# A minibinder for a Chryseobacterium cupin domain

The binder covered a surface made mostly of β-strands on a cupin domain-containing protein from Chryseobacterium. Exposed aromatic rings lay there among small polar side chains and accessible backbone groups, with a lysine at one edge. All structures and outcomes described here were computed from predicted interfaces, and none was measured.

Target sequence, possibly one domain of the protein: MGKSYLAPLTSNKDVNVPLSNVTFEPGCRNNWHSHTGGQLLIVVGGEGLYQERGKPVRRLKPGDIVEIAPNVEHWHGATADNWFSHLATNGNPQTNQNIWLEAVSDEEFAEANKK

Starting binder, 85 residues: RRDEDLYRAAWTLFRPRGTVNLAFEVDKRTDSFVAYVFGDDPDSVARARARIRREADGPYIDGTVEFKNGSVVTRSARVEAIRDQ

Folding the sequences together gives this model.
């Protein structure tokens, strides 16, 4: 939903910690999904939203770190009004699989944006 | 302008007074571009520009950011999207 921007930051596979900078335009969010290796997010700009299945939404700001445990269903993206930018790396990058689920509806997203 | 007509790139610049985030959309056919600037200190940017540079291994986006204090930062990235999302 919306436009996202990816900048791979690393290329040396011997380091085996692939790092990317991911940026979301206002209102852009990913589907519900999980990572078999887990994931770290490091917020570097704007304002974001993060939610695990069955849990409350967490607002994100620069400097926040999100530890996403293996196989936890979640989504994240920009708030409706702000850009959002984070760094990302997946755990177990050689074997990690991403499992994409349903979209975050406009109704869910509007509720998530409430302060 | 349609999404299929654009290359997209984004950078985070770690500056002494705070981060500056940039997102660029560059038209594949005309090289015209739009820059979005945000972060801790977006008003420190005087000018941001981007262009497509085509190489044998694929297209790159070359970006130049001028700051109001006169400093200049350049970045180049191969256009290749493997999204973690």
């Amino acid at each position: 939903m919306g436009k996202s921007y990816l900048a791979p930051l690393t290329s040396n596979k011997d380091v085996n910690v692939p790092l990317s900078n991911v940026t979301f335009e206002p209102g852009c969010r990913n589907n519900w999904h999980s990572h078999t290796g887990g994931q770290l997010l490091i917020v570097v700009g704007g304002e974001g939203l993060y939610q695990e299945r069955g849990k409350p939404v967490r607002r994100l700001k620069p400097g926040d770190i999100v530890e996403i445990a293996p196989n936890v269903e979640h989504w994240h993206g920009a708030t409706a009004d702000n850009w959002f930018s984070h760094l990302a790396t997946n755990g177990n990058p050689q074997t990690n699989q991403n499992i994409w689920l349903e979209a975050v509806s406009d109704e869910e997203f509007a509720e998530a944006n409430k302060k | 302008r349609r999404d299929e007509d654009l290359y997209r790139a984004a950078w985070t610049l770690f500056r002494p007074r705070g981060t500056v985030n940039l997102a660029f959309e560059v038209d594949k056919r005309t090289d015209s571009f739009v820059a979005y600037v945000f972060g801790d200190d977006p008003d420190s940017v005087a000018r941001a520009r981007a262009r497509i540079r085509r190489e044998a291994d694929g297209p790159y986006i070359d970006g130049t950011v001028e700051f109001k204090n006169g400093s200049v930062v350049t970045r180049s990235a191969r256009v290749e999207a493997i999204r973690d999302q």

Every mutation refers to the binder. Each variant was built on and compared with the parent sequence, meaning the best design up to that point.

## N21L

When N21L was applied, predicted binding weakened. Binder N21, on strand 2, had hydrogen-bonded to the backbone of target V44. Leucine has no polar group to offer that backbone, which may be why the variant found no reliable placement.

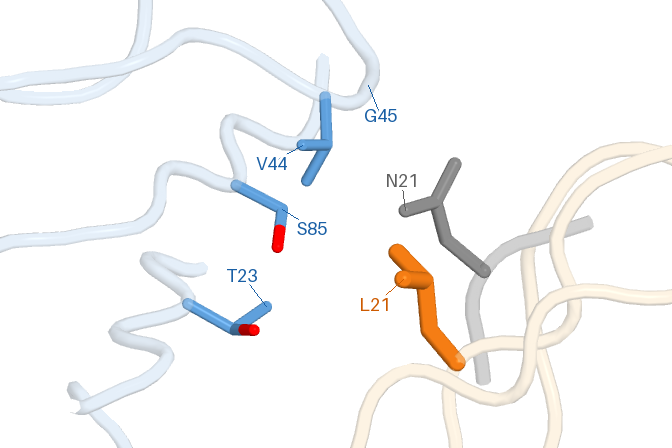
N21L beside target T23, V44, G45 and S85, with the old side chain gray, the new one orange and target residues blue, as in all close-ups. In every panel, a dashed line is a polar contact in that particular model; only those that persist from model to model count as bonds in the text.

## T12Y, R83W and Q85H

Next came T12Y, R83W and Q85H, which greatly hurt predicted binding. On strand 1, binder T12 had hydrogen-bonded to target N21 and rested against V44. In the binder's tail, R83 had hydrogen-bonded to target S4, while Q85 only grazed the surface. The complex became uncertain, possibly through crowding by the new rings, but no single mutation could be blamed.

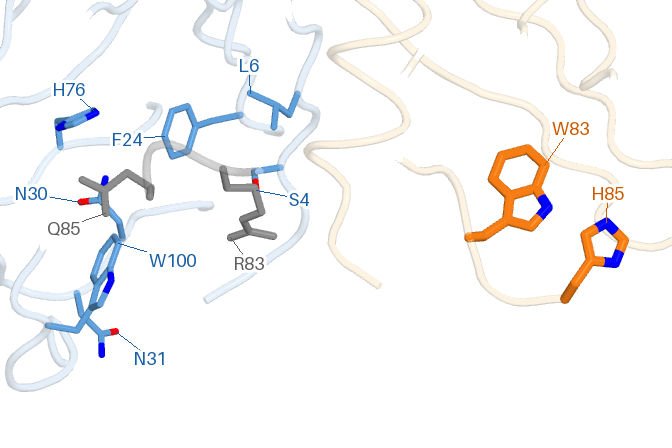
Q85H and R83W laid onto the earlier pose, near target S4, L6, H76 and W100.

## A10S

A10S seemed to enhance predicted affinity greatly. The alanine on binder strand 1 had sat against target Y5 and T23. Serine kept the Y5 contact and hydrogen-bonded to target N21 and T23, suggesting that a small hydroxyl group suited these polar neighbors. Binder W11 also gained contact with target A7, while binder T19 lost its bond to the target V44 backbone. A10S entered the parent sequence.

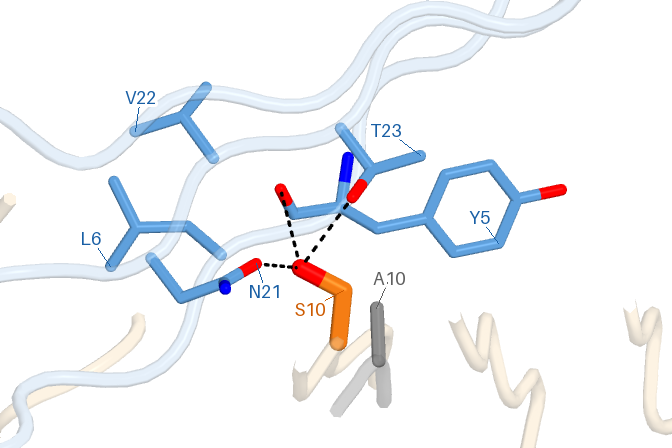
A10S with target Y5, L6, N21, V22 and T23.

## S10F, T12P and E25V

Introducing S10F, T12P and E25V brought a steep decline in predicted binding. No credible complex emerged. The mutations removed the binder hydroxyls facing target N21 and T23, along with the salt bridge from binder E25 to target K3. Proline also lacks the backbone NH used in strand pairing. Any of these could have contributed.

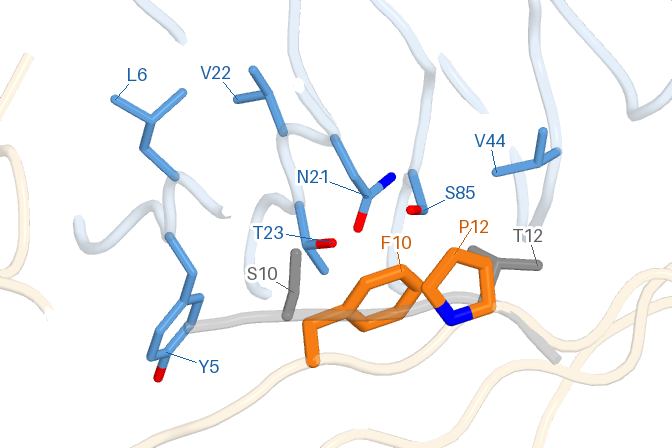
S10F and T12P with target Y5, N21, T23 and V44.

## D84N

As for D84N, the binder was predicted to bind about as well as before. The aspartate in its tail had no consistent partner, and asparagine only brushed target L6, so the charge apparently mattered little. The parent sequence kept D84.

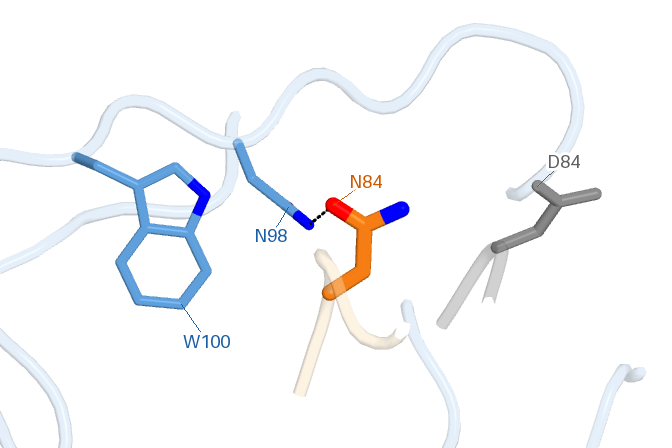
D84N near target N98 and W100, with the old binder laid onto the new pose.

## E25V

With E25V made alone, binding would probably be severely compromised. Valine on binder strand 2 still lay against target Y5 but could not keep the glutamate's salt bridge to K3. Binder D3 paired with that lysine instead, and binder S10 lost its bond to target N21. A charge supplied from elsewhere apparently could not stand in for the glutamate.

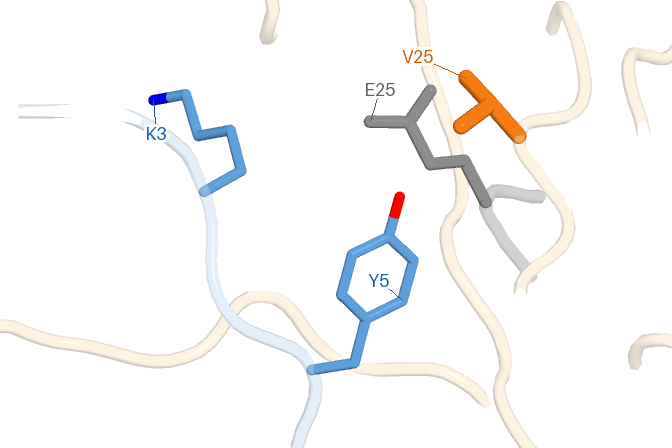
E25V with target K3 and Y5.

## S10D, T12I and F38E

When S10D, T12I and F38E were applied, predicted binding weakened sharply. Binder F38, on strand 3, had covered target T23, G45, W83 and S85. The variant put acids there and at position 10 and removed the hydroxyl at position 12. Burying charge is costly and may explain why the model could not settle on a complex, though the effects were not separated.

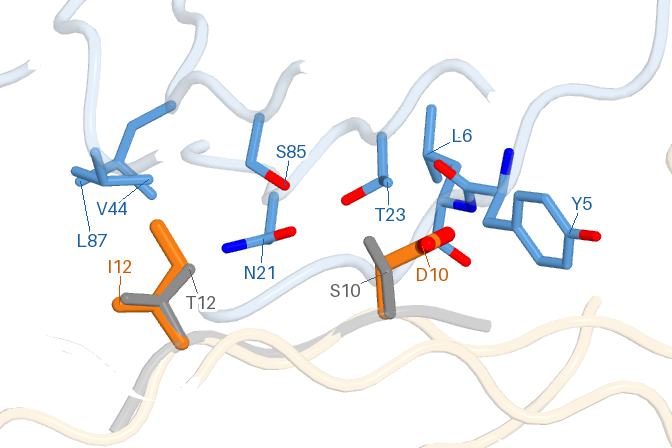
S10D and T12I laid onto the earlier pose, near target Y5, N21, T23 and V44.

## A81D and Q85W

The pair A81D and Q85W helped predicted binding. Neither tail position had held a steady contact in the parent sequence. Now binder D81 lay against target P8, and binder W85 against target L6, V22 and Q39, although binder S10 lost its bond to target N21. A broad indole ring suits such a largely nonpolar patch, but neither mutation was tested alone. Both were carried forward.

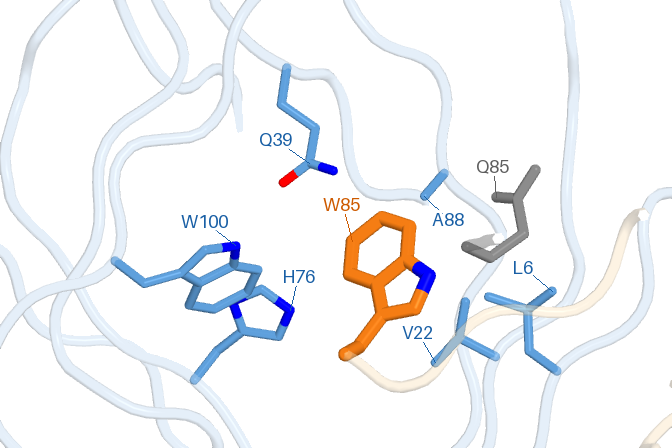
Q85W with target L6, V22, Q39 and W100, the old binder laid onto the new pose.

## R8L and E25Y

R8L with E25Y seemed to diminish predicted affinity. Binder R8, on strand 1, had lain against target K3 and Y5, and leucine kept only Y5. The new tyrosine reached target W83 and hydrogen-bonded to the target's own E25, but the salt bridge to K3 was gone and the binder shifted. Relieving the like-charge pairing of arginine and lysine apparently did not cover these losses.

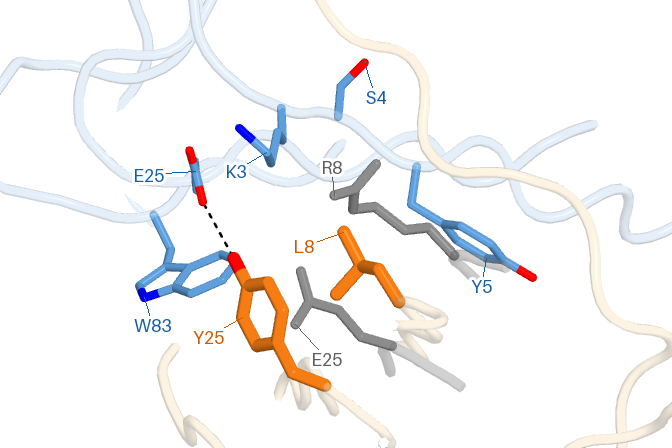
R8L and E25Y with target K3, S4, Y5, E25 and W83.

## Y36L

Introducing Y36L gave a large decline in predicted binding. Leucine on binder strand 3 still touched target W83, as tyrosine had, but binder A23 lost its contact with that tryptophan. The flat aromatic ring may have supported packing around W83 in a way that a branched chain could not.

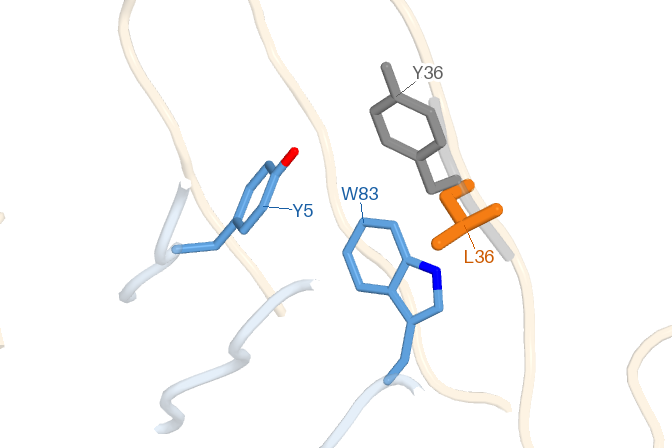
Y36L with target Y5 and W83.

## A23L and A77S

As for A23L and A77S, the binder ended up binding far worse in the prediction. On binder strand 2, leucine met target Y5 and W83 just as alanine had, while strand 6 lost its light touch on target A7 and P8 at position 77. The binder moved, separating its R8 from target K3 and its S10 from the target Y5 backbone. Leucine may have been too bulky beside the rings, though A77S could also have contributed.

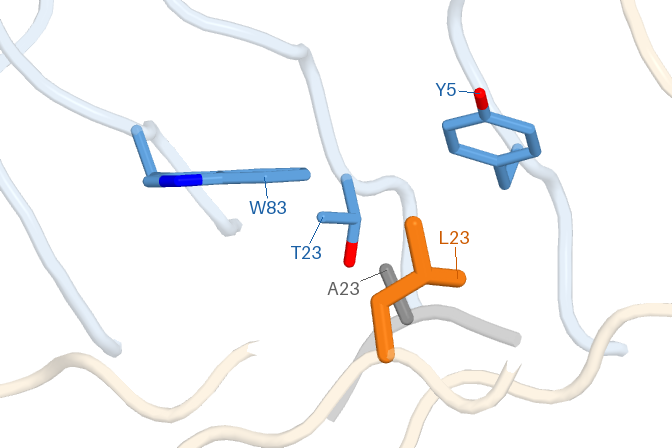
A23L with target Y5, T23 and W83.

## S10V and R83E

With S10V and R83E made, binding would probably be badly compromised. Valine touched target Y5, A7, N21 and T23 but gave up serine's hydrogen bonds, and binder T12 lost its backbone bond to target N21. Binder position 83 only skimmed target L6 with either side chain. The contacts thus pointed toward position 10, without ruling out the charge reversal.

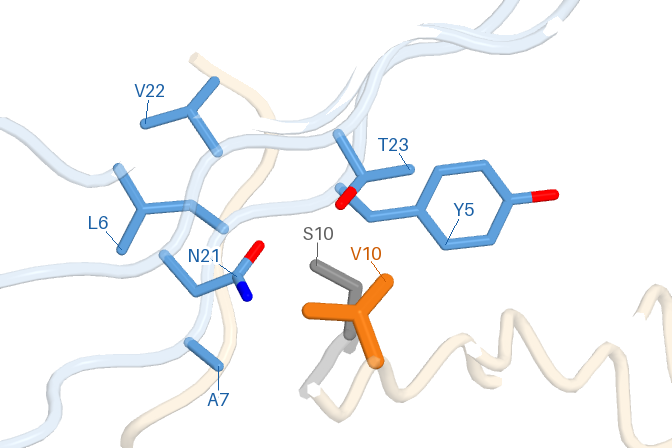
S10V with target Y5, L6, A7, N21, V22 and T23.

## W11L, G63S and R78K

When W11L, G63S and R78K were applied, predicted binding strengthened. The mutated residues did little directly. Binder position 11 traded packing on target A7 for a faint contact with N21, position 63 stayed clear of the target, and K78 just reached target P8. Binder S10, however, regained its bond to target N21 and exchanged its bond to the Y5 backbone for backbone pairing with L6. Strand 1 may have seated better, though no one mutation could be credited. All three joined the parent sequence.

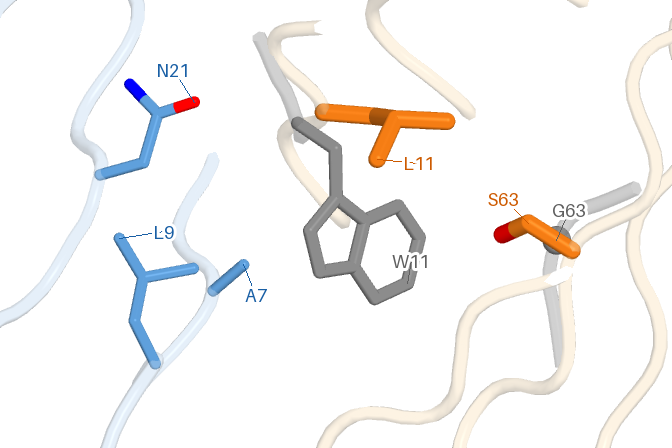
W11L and G63S, with target A7, L9 and N21 drawn.

## R8W

R8W came next, and it greatly hurt predicted binding. Tryptophan kept the contacts with target K3 and Y5, added W83 and removed the like charge. Yet binder S10 lost its backbone pairing with target L6 and its bond to N21, suggesting that the bulky ring unseated strand 1.

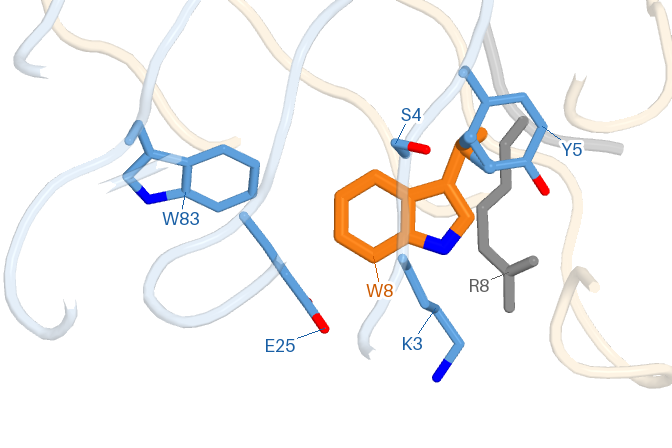
R8W with target K3, S4, Y5, E25 and W83.

## S10L

S10L seemed to diminish predicted affinity drastically. Serine had fitted among target Y5, L6 and N21, hydrogen-bonding to N21 and T23. With leucine, the binder could not be placed with confidence. This lone mutation supported the inference that the site needed a small side chain, preferably with a hydroxyl.

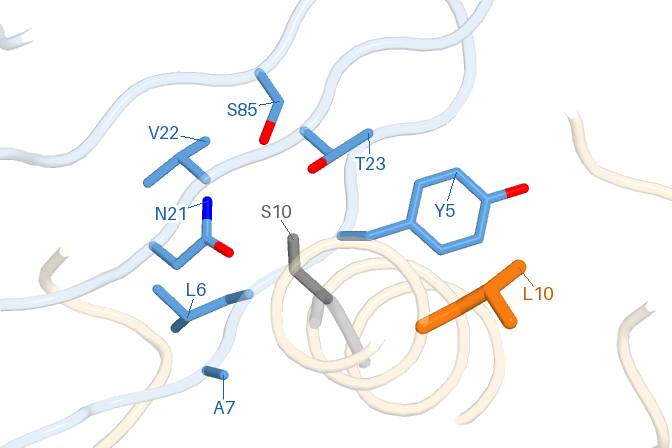
S10L laid onto the earlier pose, near target Y5, L6, N21 and T23.

## S10P and N21Q

Introducing S10P and N21Q produced a large drop in predicted binding. Glutamine preserved the bond to the target V44 backbone and also touched target S85. Proline lay against target Y5 and A7 but lost serine's hydrogen bonds, including the backbone pairing with L6. That made proline the likelier cause, although the pair was not separated.

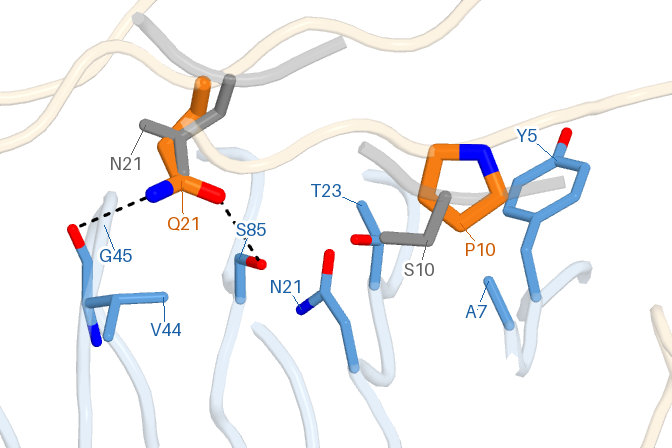
S10P and N21Q with target Y5, A7, N21, T23, V44 and S85.

## E80L

As for E80L, the binder was predicted to bind far worse. The glutamate in its tail had rested against target P8, and with leucine no dependable complex was found. That modest contact did not explain so large an effect.

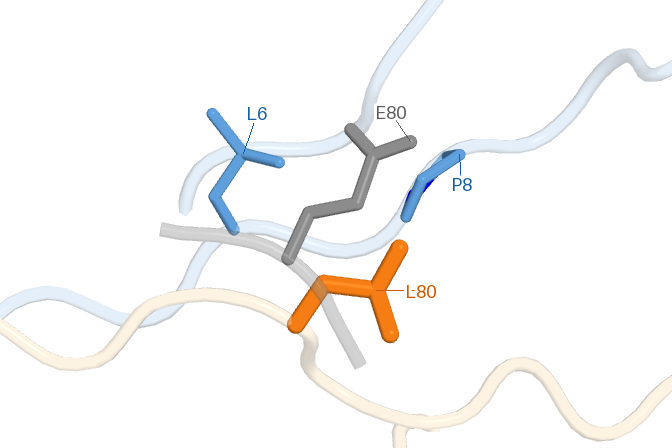
E80L with target L6 and P8.

## A9R and A77G

With A9R and A77G made, binding would probably be heavily compromised. Binder position 9 only grazed target Y5 and L6 before and after, while glycine gave up alanine's packing on target A7. The binder shifted, and its N21, E80 and I82 lost their links to target V44, P8 and S4, respectively. Flexibility at position 77 or bulk at position 9 could have been responsible.

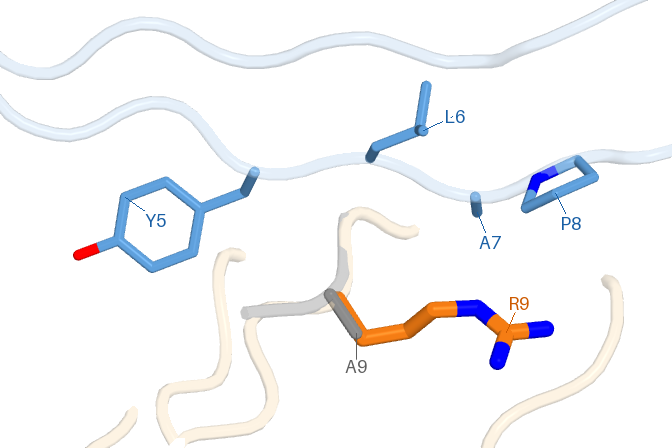
A9R with target Y5, L6, A7 and P8.

## R8E and F38H

When R8E and F38H were applied, predicted binding weakened greatly. An acid near target K3 might have been attractive, but it replaced an arginine that packed on K3 and Y5. Histidine meanwhile put a smaller, more polar ring against target T23, G45, W83 and S85. The binder's placement became uncertain, leaving each mutation's share unknown.

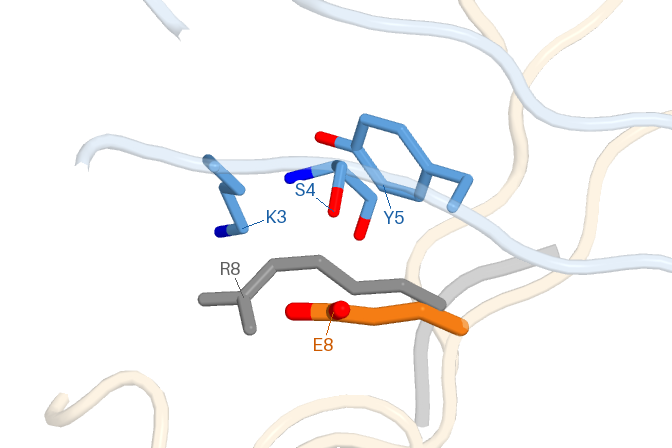
R8E with target K3, S4 and Y5.

## The resulting design

The best design carried A10S, W11L, G63S, R78K, A81D and Q85W. It was predicted to bind far better than the starting binder, with a confidently modelled interface.

Final sequence: RRDEDLYRASLTLFRPRGTVNLAFEVDKRTDSFVAYVFGDDPDSVARARARIRREADGPYIDSTVEFKNGSVVTRSAKVEDIRDW

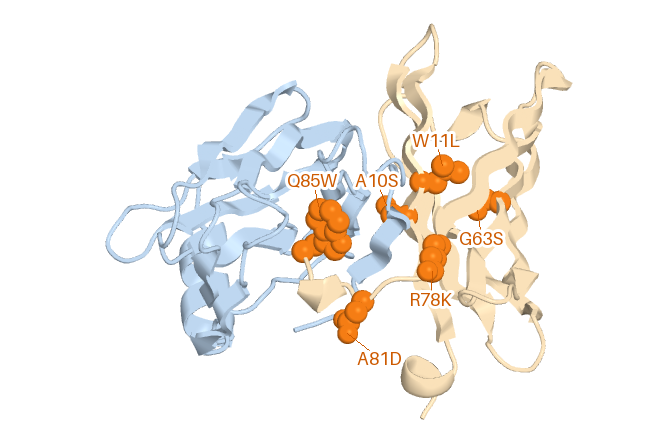
The whole final complex, with the target pale blue, the binder pale orange and side chains that differ from the start as orange spheres.

## What this target wants from a binder

The predictions favored a closely seated first strand. Serine at binder position 10 gave the clearest single gain, hydrogen-bonding to target N21 and T23, and every variant with a larger residue or proline there fared far worse. Small polar residues at binder T12 and N21 supplied further bonds to target N21 and the V44 backbone, with binder F14 packed against V44.

Around target Y5 and W83, the models favored a small residue at binder position 23 and aromatic rings at 36 and 38, although only Y36 was tested alone. Target K3 was best served by glutamate at binder position 25. Arginine at position 8 was kept despite its like charge, as no variant replacing it did as well.

The binder's last strand and tail extended the predicted interface, with A77 on target A7, E80 on P8, I82 on S4, L6 and V22, and W85 against L6, P18, L19, S20 and A88. The predictions argued against swapping the polar binder residues S10, N21, E25 or E80 for aliphatic ones, and against adding bulk that gained local contact at the expense of the first strand's hydrogen bonds.